The starting design is a nanobody (VHH) directed against a DUF2622 domain-containing protein from Enterobacterales.

Target sequence: MARSTFTVRVQLHEADWAQYEKLHAKMEESGYARQVTAESGTTYFLPDGEFSIRSSRQEGEIADEVITIANGVKDNACAVVTKSAGRAIRGLRKA

Starting nanobody sequence: QVQLVESGGGSVQAGGSLRLSCAASGQLSSSYSMGWFRQAPGKEREGVAALSRYYGKTYYADSVKGRFTVSLDNAKNTVYLQMNSLKPEDTALYYCAAGFFSSSGKWDPSDVDYWGQGTQVTVSA

Backbone model:
């Protein structure tokens, strides 16, 4: 079973910093990373509400898990899960 | 599984200082806020001090502002409470906690996911 890299975008509507902090912690407990490591070896924080995971699961399975976690933090969350063929980053805060 | 282990409690005379430590073991997400609660006999557990790592926010109860300082060693995943100018009313069981601030910025027991066992601080008049 090959593992793919997925990029996950979660939006909590009308949320404050404390609610995003909770989202980040709960997502990290489920294996979603808030950081990515560039080829240089430098680690960067993804934008608030964005995550990375390597998994053999399908996009829909990941989306179902993600929306459950997010709705536990704040109602009416939304999420997009993308199987990444590659990623580029610019302007991210160094971890 | 996450475990929080406190140390540094003890007995001291009023005006003295103590430093509490709490090491997190296991896989505690770095997005958790960490801090301290206390419970005196016959009273409810109250928030003392806490720190959000990513956002840099802090909480201090009014009764401890200027006397207590919360800090974090990220490399050791350890939170500290420096308690200066101690008063008899600071006597309590002190608990390390990992959780989240409320939307109002409070450090409330209902928002805590992980508790330590507690360490006793006793301040003599």
């Amino acid at each position: 079973m090959a593992r793919s890299t997925f990029t996950v975008r979660v939006q909590l509507h009308e949320a404050d910093w404390a609610q995003y902090e909770k989202l980040h912690a709960k997502m990290e407990e489920s294996g979603y990373a808030r950081q990515v490591t560039a080829e240089s070896g430098t680690t960067y924080f993804l934008p608030d509400g964005e995550f990375s995971i390597r998994s053999s699961r399908q996009e829909g399975e990941i989306a179902d898990e993600v929306i459950t976690i997010a709705n536990g933090v704040k109602d009416n969350a939304c999420a997009v899960v993308t199987k990444s063929a590659g990623r580029a980053i610019r302007g991210l805060r160094k971890a | 599984q996450v475990q929080l282990v406190e140390s540094g409690g003890g007995s001291v005379q009023a005006g003295g200082s103590l430093r509490l430590s709490c090491a997190a073991s296991g896989q505690l997400s770095s997005s958790y806020s960490m801090g301290w609660f206390r419970q005196a006999p016959g009273k409810e557990r109250e928030g003392v001090a806490a720190l959000s790592r990513y956002y840099g926010k802090t909480y201090y109860a009014d009764s401890v502002k200027g006397r207590f300082t919360v800090s974090l060693d990220n490399a050791k995943n350890t939170v500290y409470l420096q308690m200066n100018s101690l008063k008899p009313e600071d006597t309590a069981l002190y608990y390390c906690a990992a959780g989240f601030f409320s939307s109002s910025g409070k450090w409330d027991p209902s928002d805590v996911d992980y508790w330590g066992q507690g360490t006793q601080v006793t301040v003599s008049a």

Residues are numbered sequentially along each chain, not by an antibody scheme. All structures described here, and every gain, loss or tie in binding, are computed rather than measured.

The nanobody sits mainly on a helical stretch of the target running from W17 to E29. In CDR1, S29, S31 and Y32 gather around target A25 and hydrogen-bond to E28 or E29, while S33 bonds to E21. In CDR2, S52, Y55 and K57 surround target W17, and Y54 rests against F45 and R93. In CDR3, F100 lies along the helix, F101 meets W17, S103 hydrogen-bonds to D16, and D113 forms a salt bridge with K26. This design is the first lead.

## Candidate 1: F100E

F100E makes predicted binding much weaker. The CDR3 phenylalanine lies across target E21, K22, A25 and K26, whereas the glutamate variant cannot be placed reliably. Although the lysines might seem to invite an acid, their hydrocarbon stems probably offer a surface better suited to a nonpolar ring.

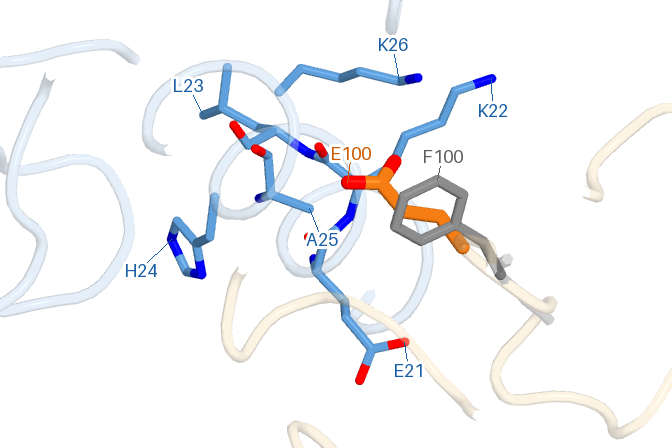
F100E laid onto the earlier pose near target E21, K22, A25 and K26, with the old side chain gray, the new one orange and target residues blue. Dashes in these pictures mark polar contacts in a single prediction; only those that persist from model to model count as bonds in the text.

## Candidate 2: S31N, K57F and S102D

With S31N, K57F and S102D, the binder is expected to bind far more weakly than the current lead. In the lead, S31 touches target H24 and A25 and hydrogen-bonds to E28, K57 leans on W17, and S102 only grazes A18. The variant has no dependable binding geometry, and the loss cannot be assigned to any one substitution.

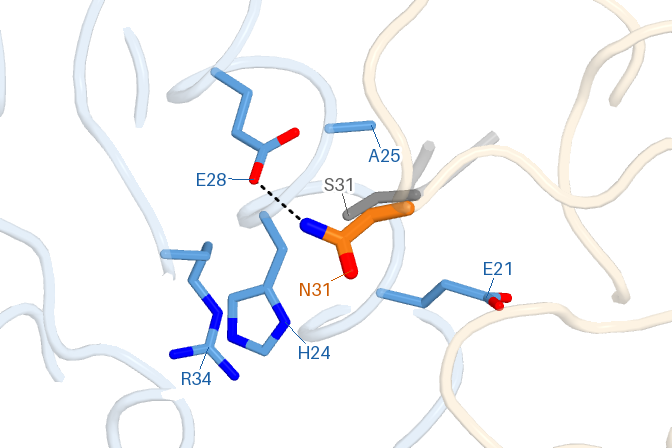
S31N beside target E21, H24, A25, E28 and R34.

## Candidate 3: F101Y

The modelled interaction between the target and the F101Y variant suffers badly. F101 in CDR3 rests against target W17, and adding just a hydroxyl leaves the complex without a trustworthy pose. The site may be unable to accommodate the extra length or polarity.

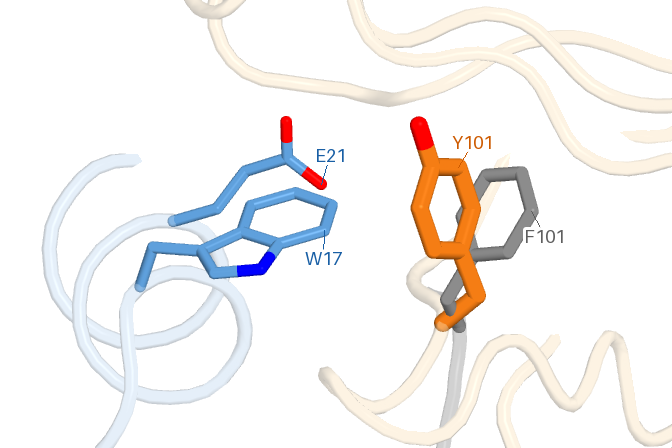
F101Y with target W17 and E21.

## Candidate 4: S29Y, S103R and Y114H

The affinity of the S29Y, S103R, Y114H variant is estimated to be far below that of the current lead. Binder S29 and S103 hydrogen-bond to target E28 and D16 respectively, while Y114 just brushes E29. Both serines become much bulkier, which could crowd the interface, but the variant's placement is too uncertain to identify a cause.

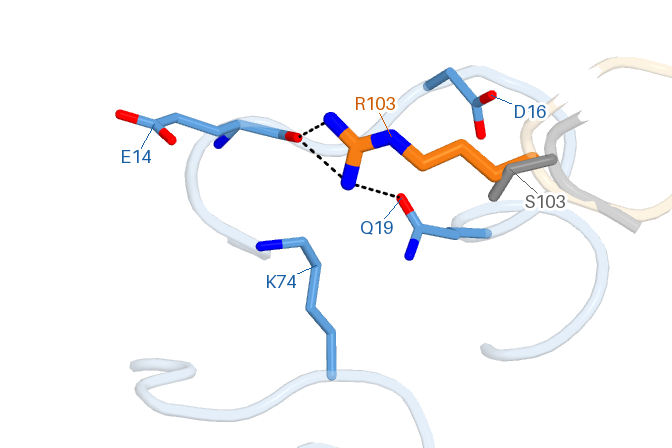
S103R near target E14, D16, Q19 and K74.

## Candidate 5: S29Q, Y55S and F100R

S29Q, Y55S and F100R together are predicted to weaken binding sharply, and no reliable pose emerges. Besides altering the serine that bonds to target E28, they remove the Y55 ring, which covers W17 and E21 and hydrogen-bonds to D48, and the F100 ring on the helix. Losing so much aromatic surface is a plausible cause, though the individual effects are unresolved.

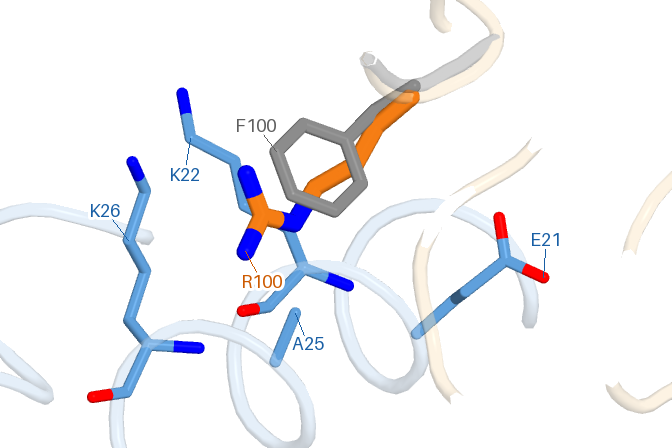
F100R laid onto the earlier pose beside target E21, K22, A25 and K26.

## Candidate 6: S31H

S31H improves predicted target engagement over the current lead. The CDR1 histidine keeps the serine's contact with target H24 and A25 but gives up its hydrogen bond to E28. The contacts alone do not explain the gain, although a flat ring may fill this part of the helix surface better. S31H is carried forward as the current lead.

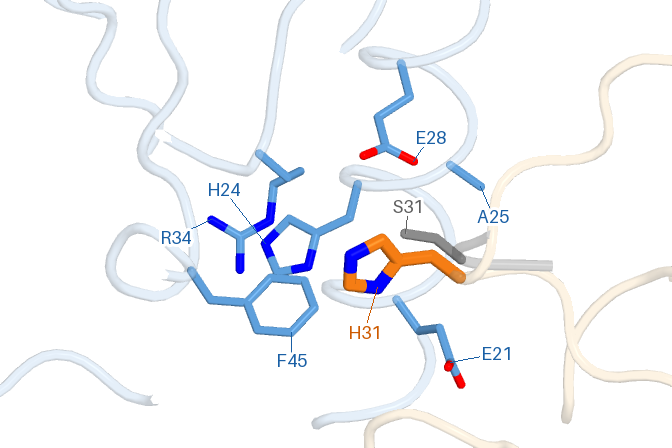
S31H among target E21, H24, A25, E28, R34 and F45.

## Candidate 7: Y54D

Y54D makes computed binding weaker. In the lead, this CDR2 tyrosine lies against target F45 and R93 and has a backbone hydrogen bond with R93. Aspartate loses these contacts and brings a negative charge close to target E21, so poorer packing and repulsion probably both contribute. Binder H31 gains contact with E28 and R34, which does not make up the loss.

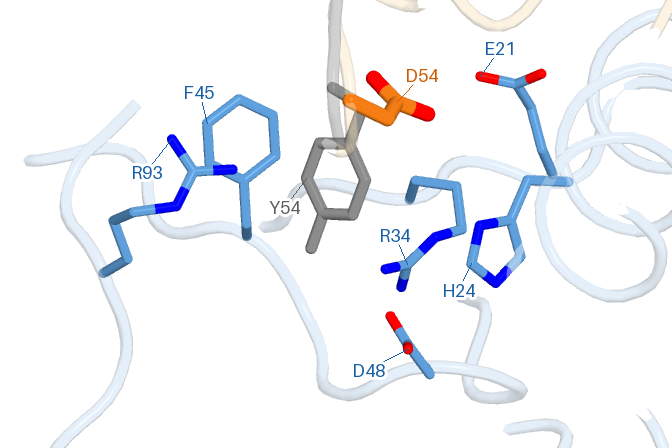
Y54D with target E21, F45, D48 and R93.

## Candidate 8: H31T

The H31T binder is predicted to bind much more weakly than the current lead. Threonine removes the ring that rests on target H24 and A25, and the variant finds no convincing pose. Since the starting serine did support one, small size is not the whole explanation; branching close to the backbone may fit poorly here.

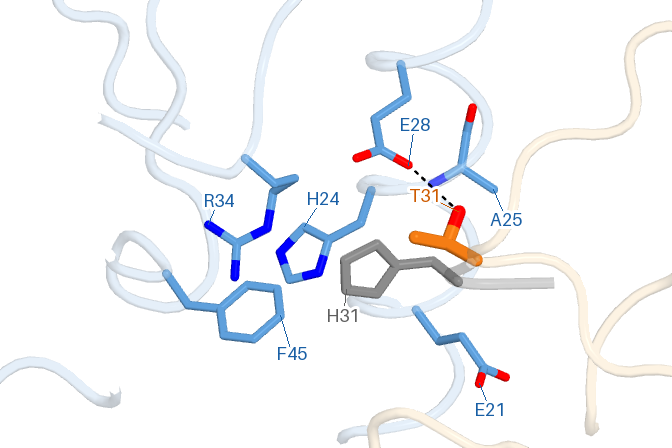
H31T near target H24, A25, E28 and R34.

## Candidate 9: K57V

The predicted interaction with the target benefits from K57V. Both side chains touch target W17, but valine offers a compact nonpolar surface without a charge, which probably suits the indole ring better. The interface also shifts: binder H31 gains hydrogen bonds to target E21 and R34, while S52 loses its bond to E21 and F100 its contact with K26. The gain may therefore be partly indirect. The current lead now carries S31H and K57V.

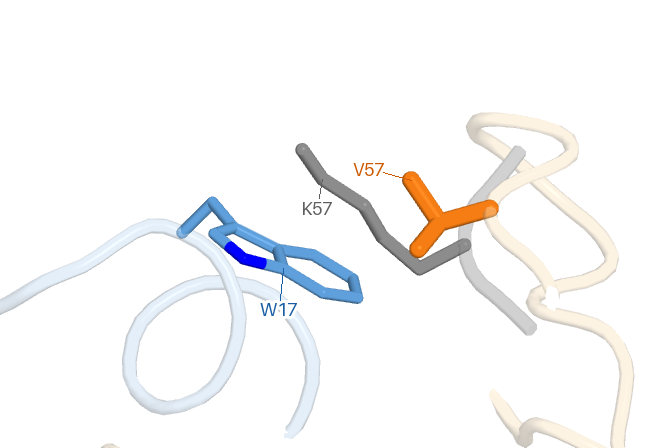
K57V against target W17.

## Candidate 10: H31D, F101L and Y114N

The H31D, F101L, Y114N variant's estimated affinity is far lower than the current lead's. In the lead, H31 hydrogen-bonds to target E21 and R34, F101 touches W17, and Y114 bonds to E29. Aspartate at 31 would put an acid near E21 in place of a well-connected ring. That is a plausible liability, but the variant has no reliable pose and no substitution is isolated.

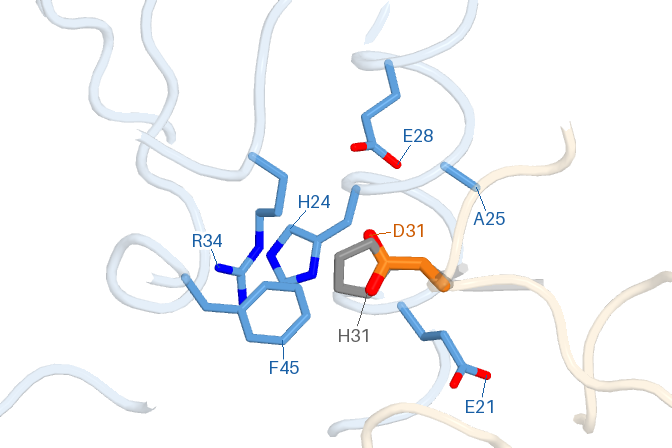
H31D among target E21, H24, A25, E28 and R34.

## Candidate 11: S52A, F101L and S103A

S52A, F101L and S103A are jointly predicted to strengthen binding. A52 in CDR2 keeps its contact with target W17, and the serine it replaces had already lost its bond to E21. In CDR3, A103 trades a hydrogen bond to D16 for packing against D16 and W17, while L101 only skims W17 and A18. Binder H31 loses its bond to R34.

Less polar surroundings for W17 may explain the gain, though the credit belongs to the set. F101L is evidently tolerable in this company, so it need not have caused the previous candidate's loss. All three substitutions join the current lead.

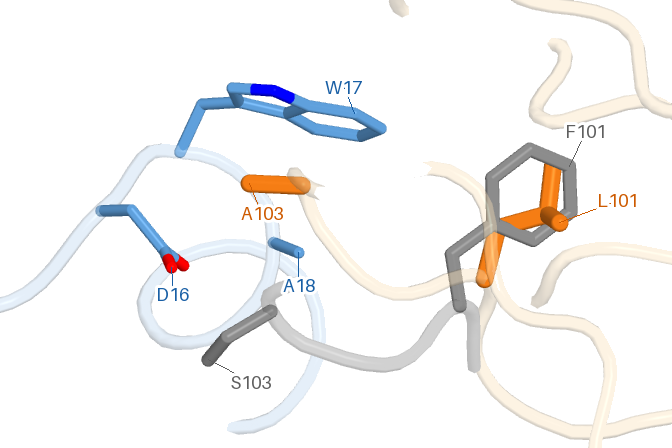
S103A and F101L beside target D16, W17 and A18, with the old binder laid onto the new pose.

## Candidate 12: F100R

Computed target engagement is greatly reduced by F100R. In the current lead, F100 again spans target E21, K22, A25 and K26, whereas the arginine variant cannot be positioned with confidence. Arginine likely fails to reproduce the ring's nonpolar fit, and it would also bring positive charge near the lysines.

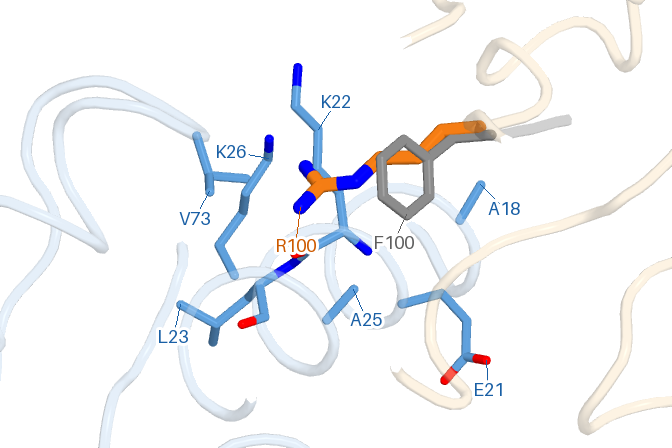
F100R laid onto the earlier pose near target E21, K22, A25 and K26.

## Candidate 13: F100Y

F100Y makes modelled binding far weaker. Tyrosine still touches target K22 and K26 but loses the phenylalanine's contacts with E21 and A25. Aromatic character is therefore not enough. The hydroxyl may prevent the ring from seating closely against the helix.

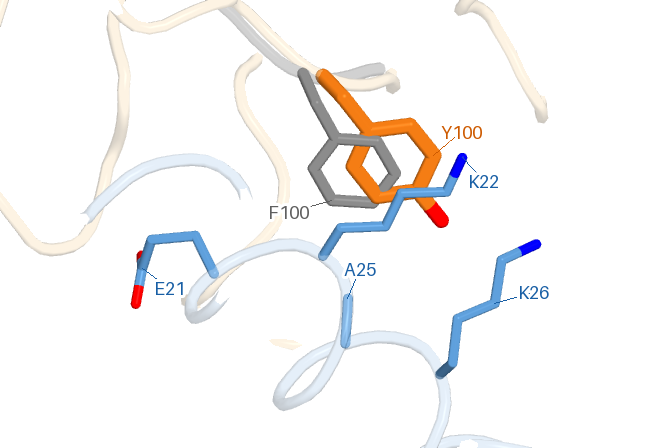
F100Y with target E21, K22, A25 and K26.

## Candidate 14: V57L

The V57L binder is expected to bind about as strongly as the current lead. Leucine rests on target W17 just as valine does, suggesting that this position favors an aliphatic side chain without demanding one exact shape. The lead keeps valine.

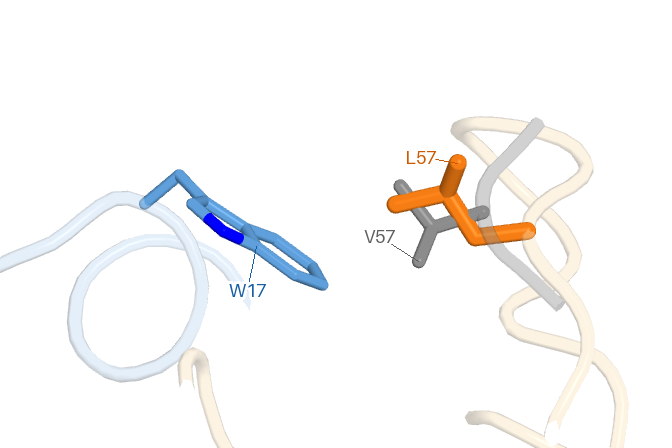
V57L against target W17.

## Candidate 15: Y54F

The modelled interaction is essentially unaffected by Y54F. Phenylalanine keeps the contact with target F45 but loses the tyrosine's contacts with E21 and R93, including the backbone hydrogen bond. Set beside Y54D, this suggests that a ring against F45 matters more than the hydroxyl. The lead keeps tyrosine.

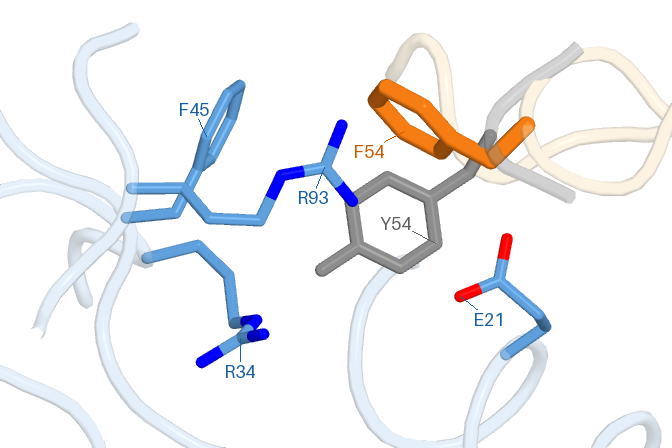
Y54F beside target E21, R34, F45 and R93.

## Candidate 16: H31I

The H31I variant's affinity is estimated to fall well below the current lead's. By now, H31 hydrogen-bonds to target E21 and also nestles against H24, A25, R34 and F45. Isoleucine yields no dependable pose. It cannot make that hydrogen bond and, like threonine, branches near the backbone, so this site probably wants a flat, polar ring more than hydrophobic bulk.

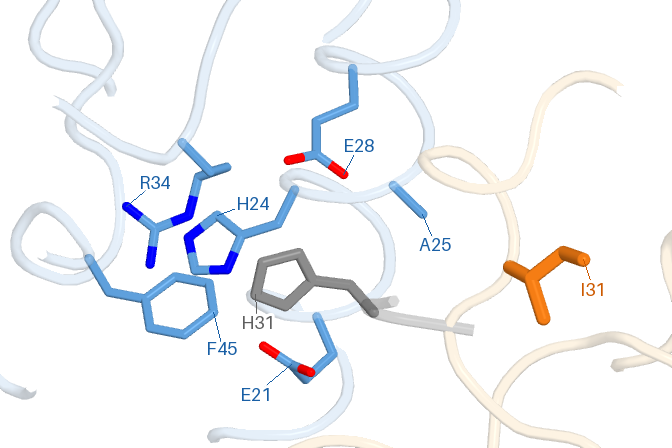
H31I laid onto the earlier pose among target E21, H24, A25, R34 and F45.

## Candidate 17: S29T, Y54R and D113Y

The combination of S29T, Y54R and D113Y is predicted to weaken binding greatly. T29 keeps the hydrogen bond to target E28 but loses contact with A25. R54 forms a salt bridge with E21, yet gives up the packing on F45 and sits near the positively charged R34 and R93. Y113 exchanges the salt bridge to K26 for packing on K22 and K26 and a hydrogen bond to K22. The new contacts apparently do not offset the losses and repulsion, though each substitution's share is unknown.

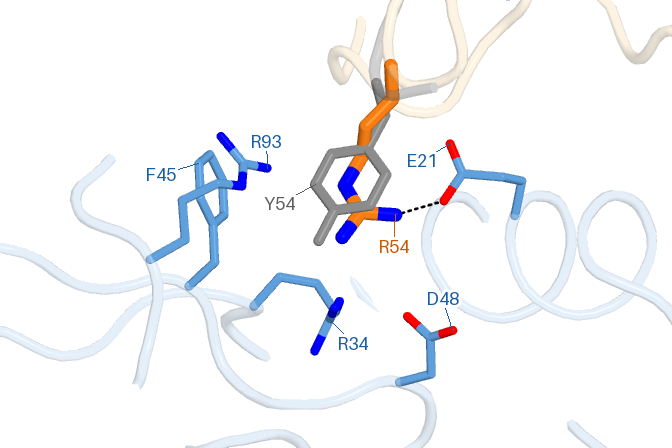
Y54R with target E21, R34, F45 and R93.

## Candidate 18: F100K

F100K sharply reduces predicted engagement relative to the current lead. The ring across target E21, K22, A25 and K26 gives way to a flexible, charged chain, and no credible pose results. Since both acidic and basic replacements fare badly, the loss of nonpolar fit is a likelier common cause than the sign of the charge.

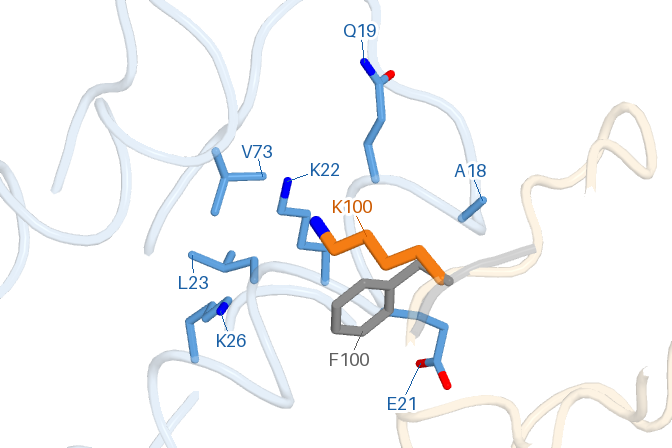
F100K laid onto the earlier pose near target E21, K22 and K26.

## The resulting design

The best design overall is candidate 11, which carries S31H, S52A, K57V, F101L and S103A. Its interface is modelled with confidence, and it is predicted to bind far better than the starting nanobody.

Final sequence: QVQLVESGGGSVQAGGSLRLSCAASGQLSSHYSMGWFRQAPGKEREGVAALARYYGVTYYADSVKGRFTVSLDNAKNTVYLQMNSLKPEDTALYYCAAGFLSASGKWDPSDVDYWGQGTQVTVSA

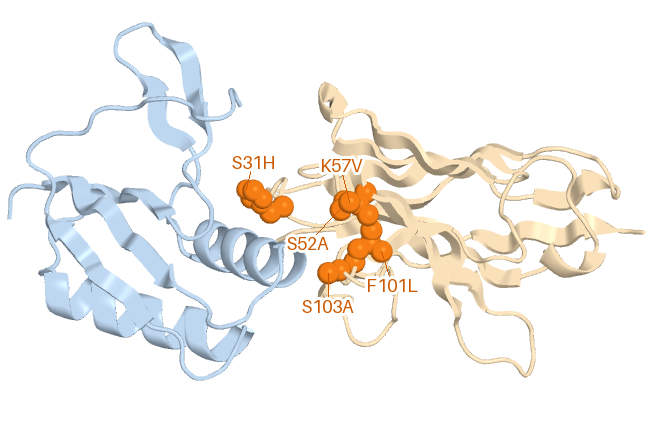
The whole final complex, with the target pale blue, the binder pale orange and side chains that differ from the start shown as orange spheres.

## What this target wants

The predictions favor phenylalanine at binder position 100, lying across target E21, K22, A25 and K26, and histidine at 31, bonded to E21 and packed near H24, A25, R34 and F45. Position 54 does well with tyrosine or phenylalanine against F45. Around target W17, they favor modest nonpolar side chains: valine or leucine at 57, and alanines at 52 and 103 with leucine at 101, a trio supported only as a set.

The final model also keeps binder Y55 on target W17 and bonded to D48, S29 bonded to E28, Y32 and Y114 bonded to E29, and D113 paired with K26. None of these was changed alone, so their individual worth is unknown.

The predictions argue against a charge or an added hydroxyl at 100, tyrosine at 101, and threonine or isoleucine at 31. Charge at 54, where acidic and basic target residues lie close together, also looks unfavorable, most clearly for aspartate. Although this surface is rich in charged residues, the computed gains seem to come from close-fitting rings and small nonpolar side chains more than from added charge pairs.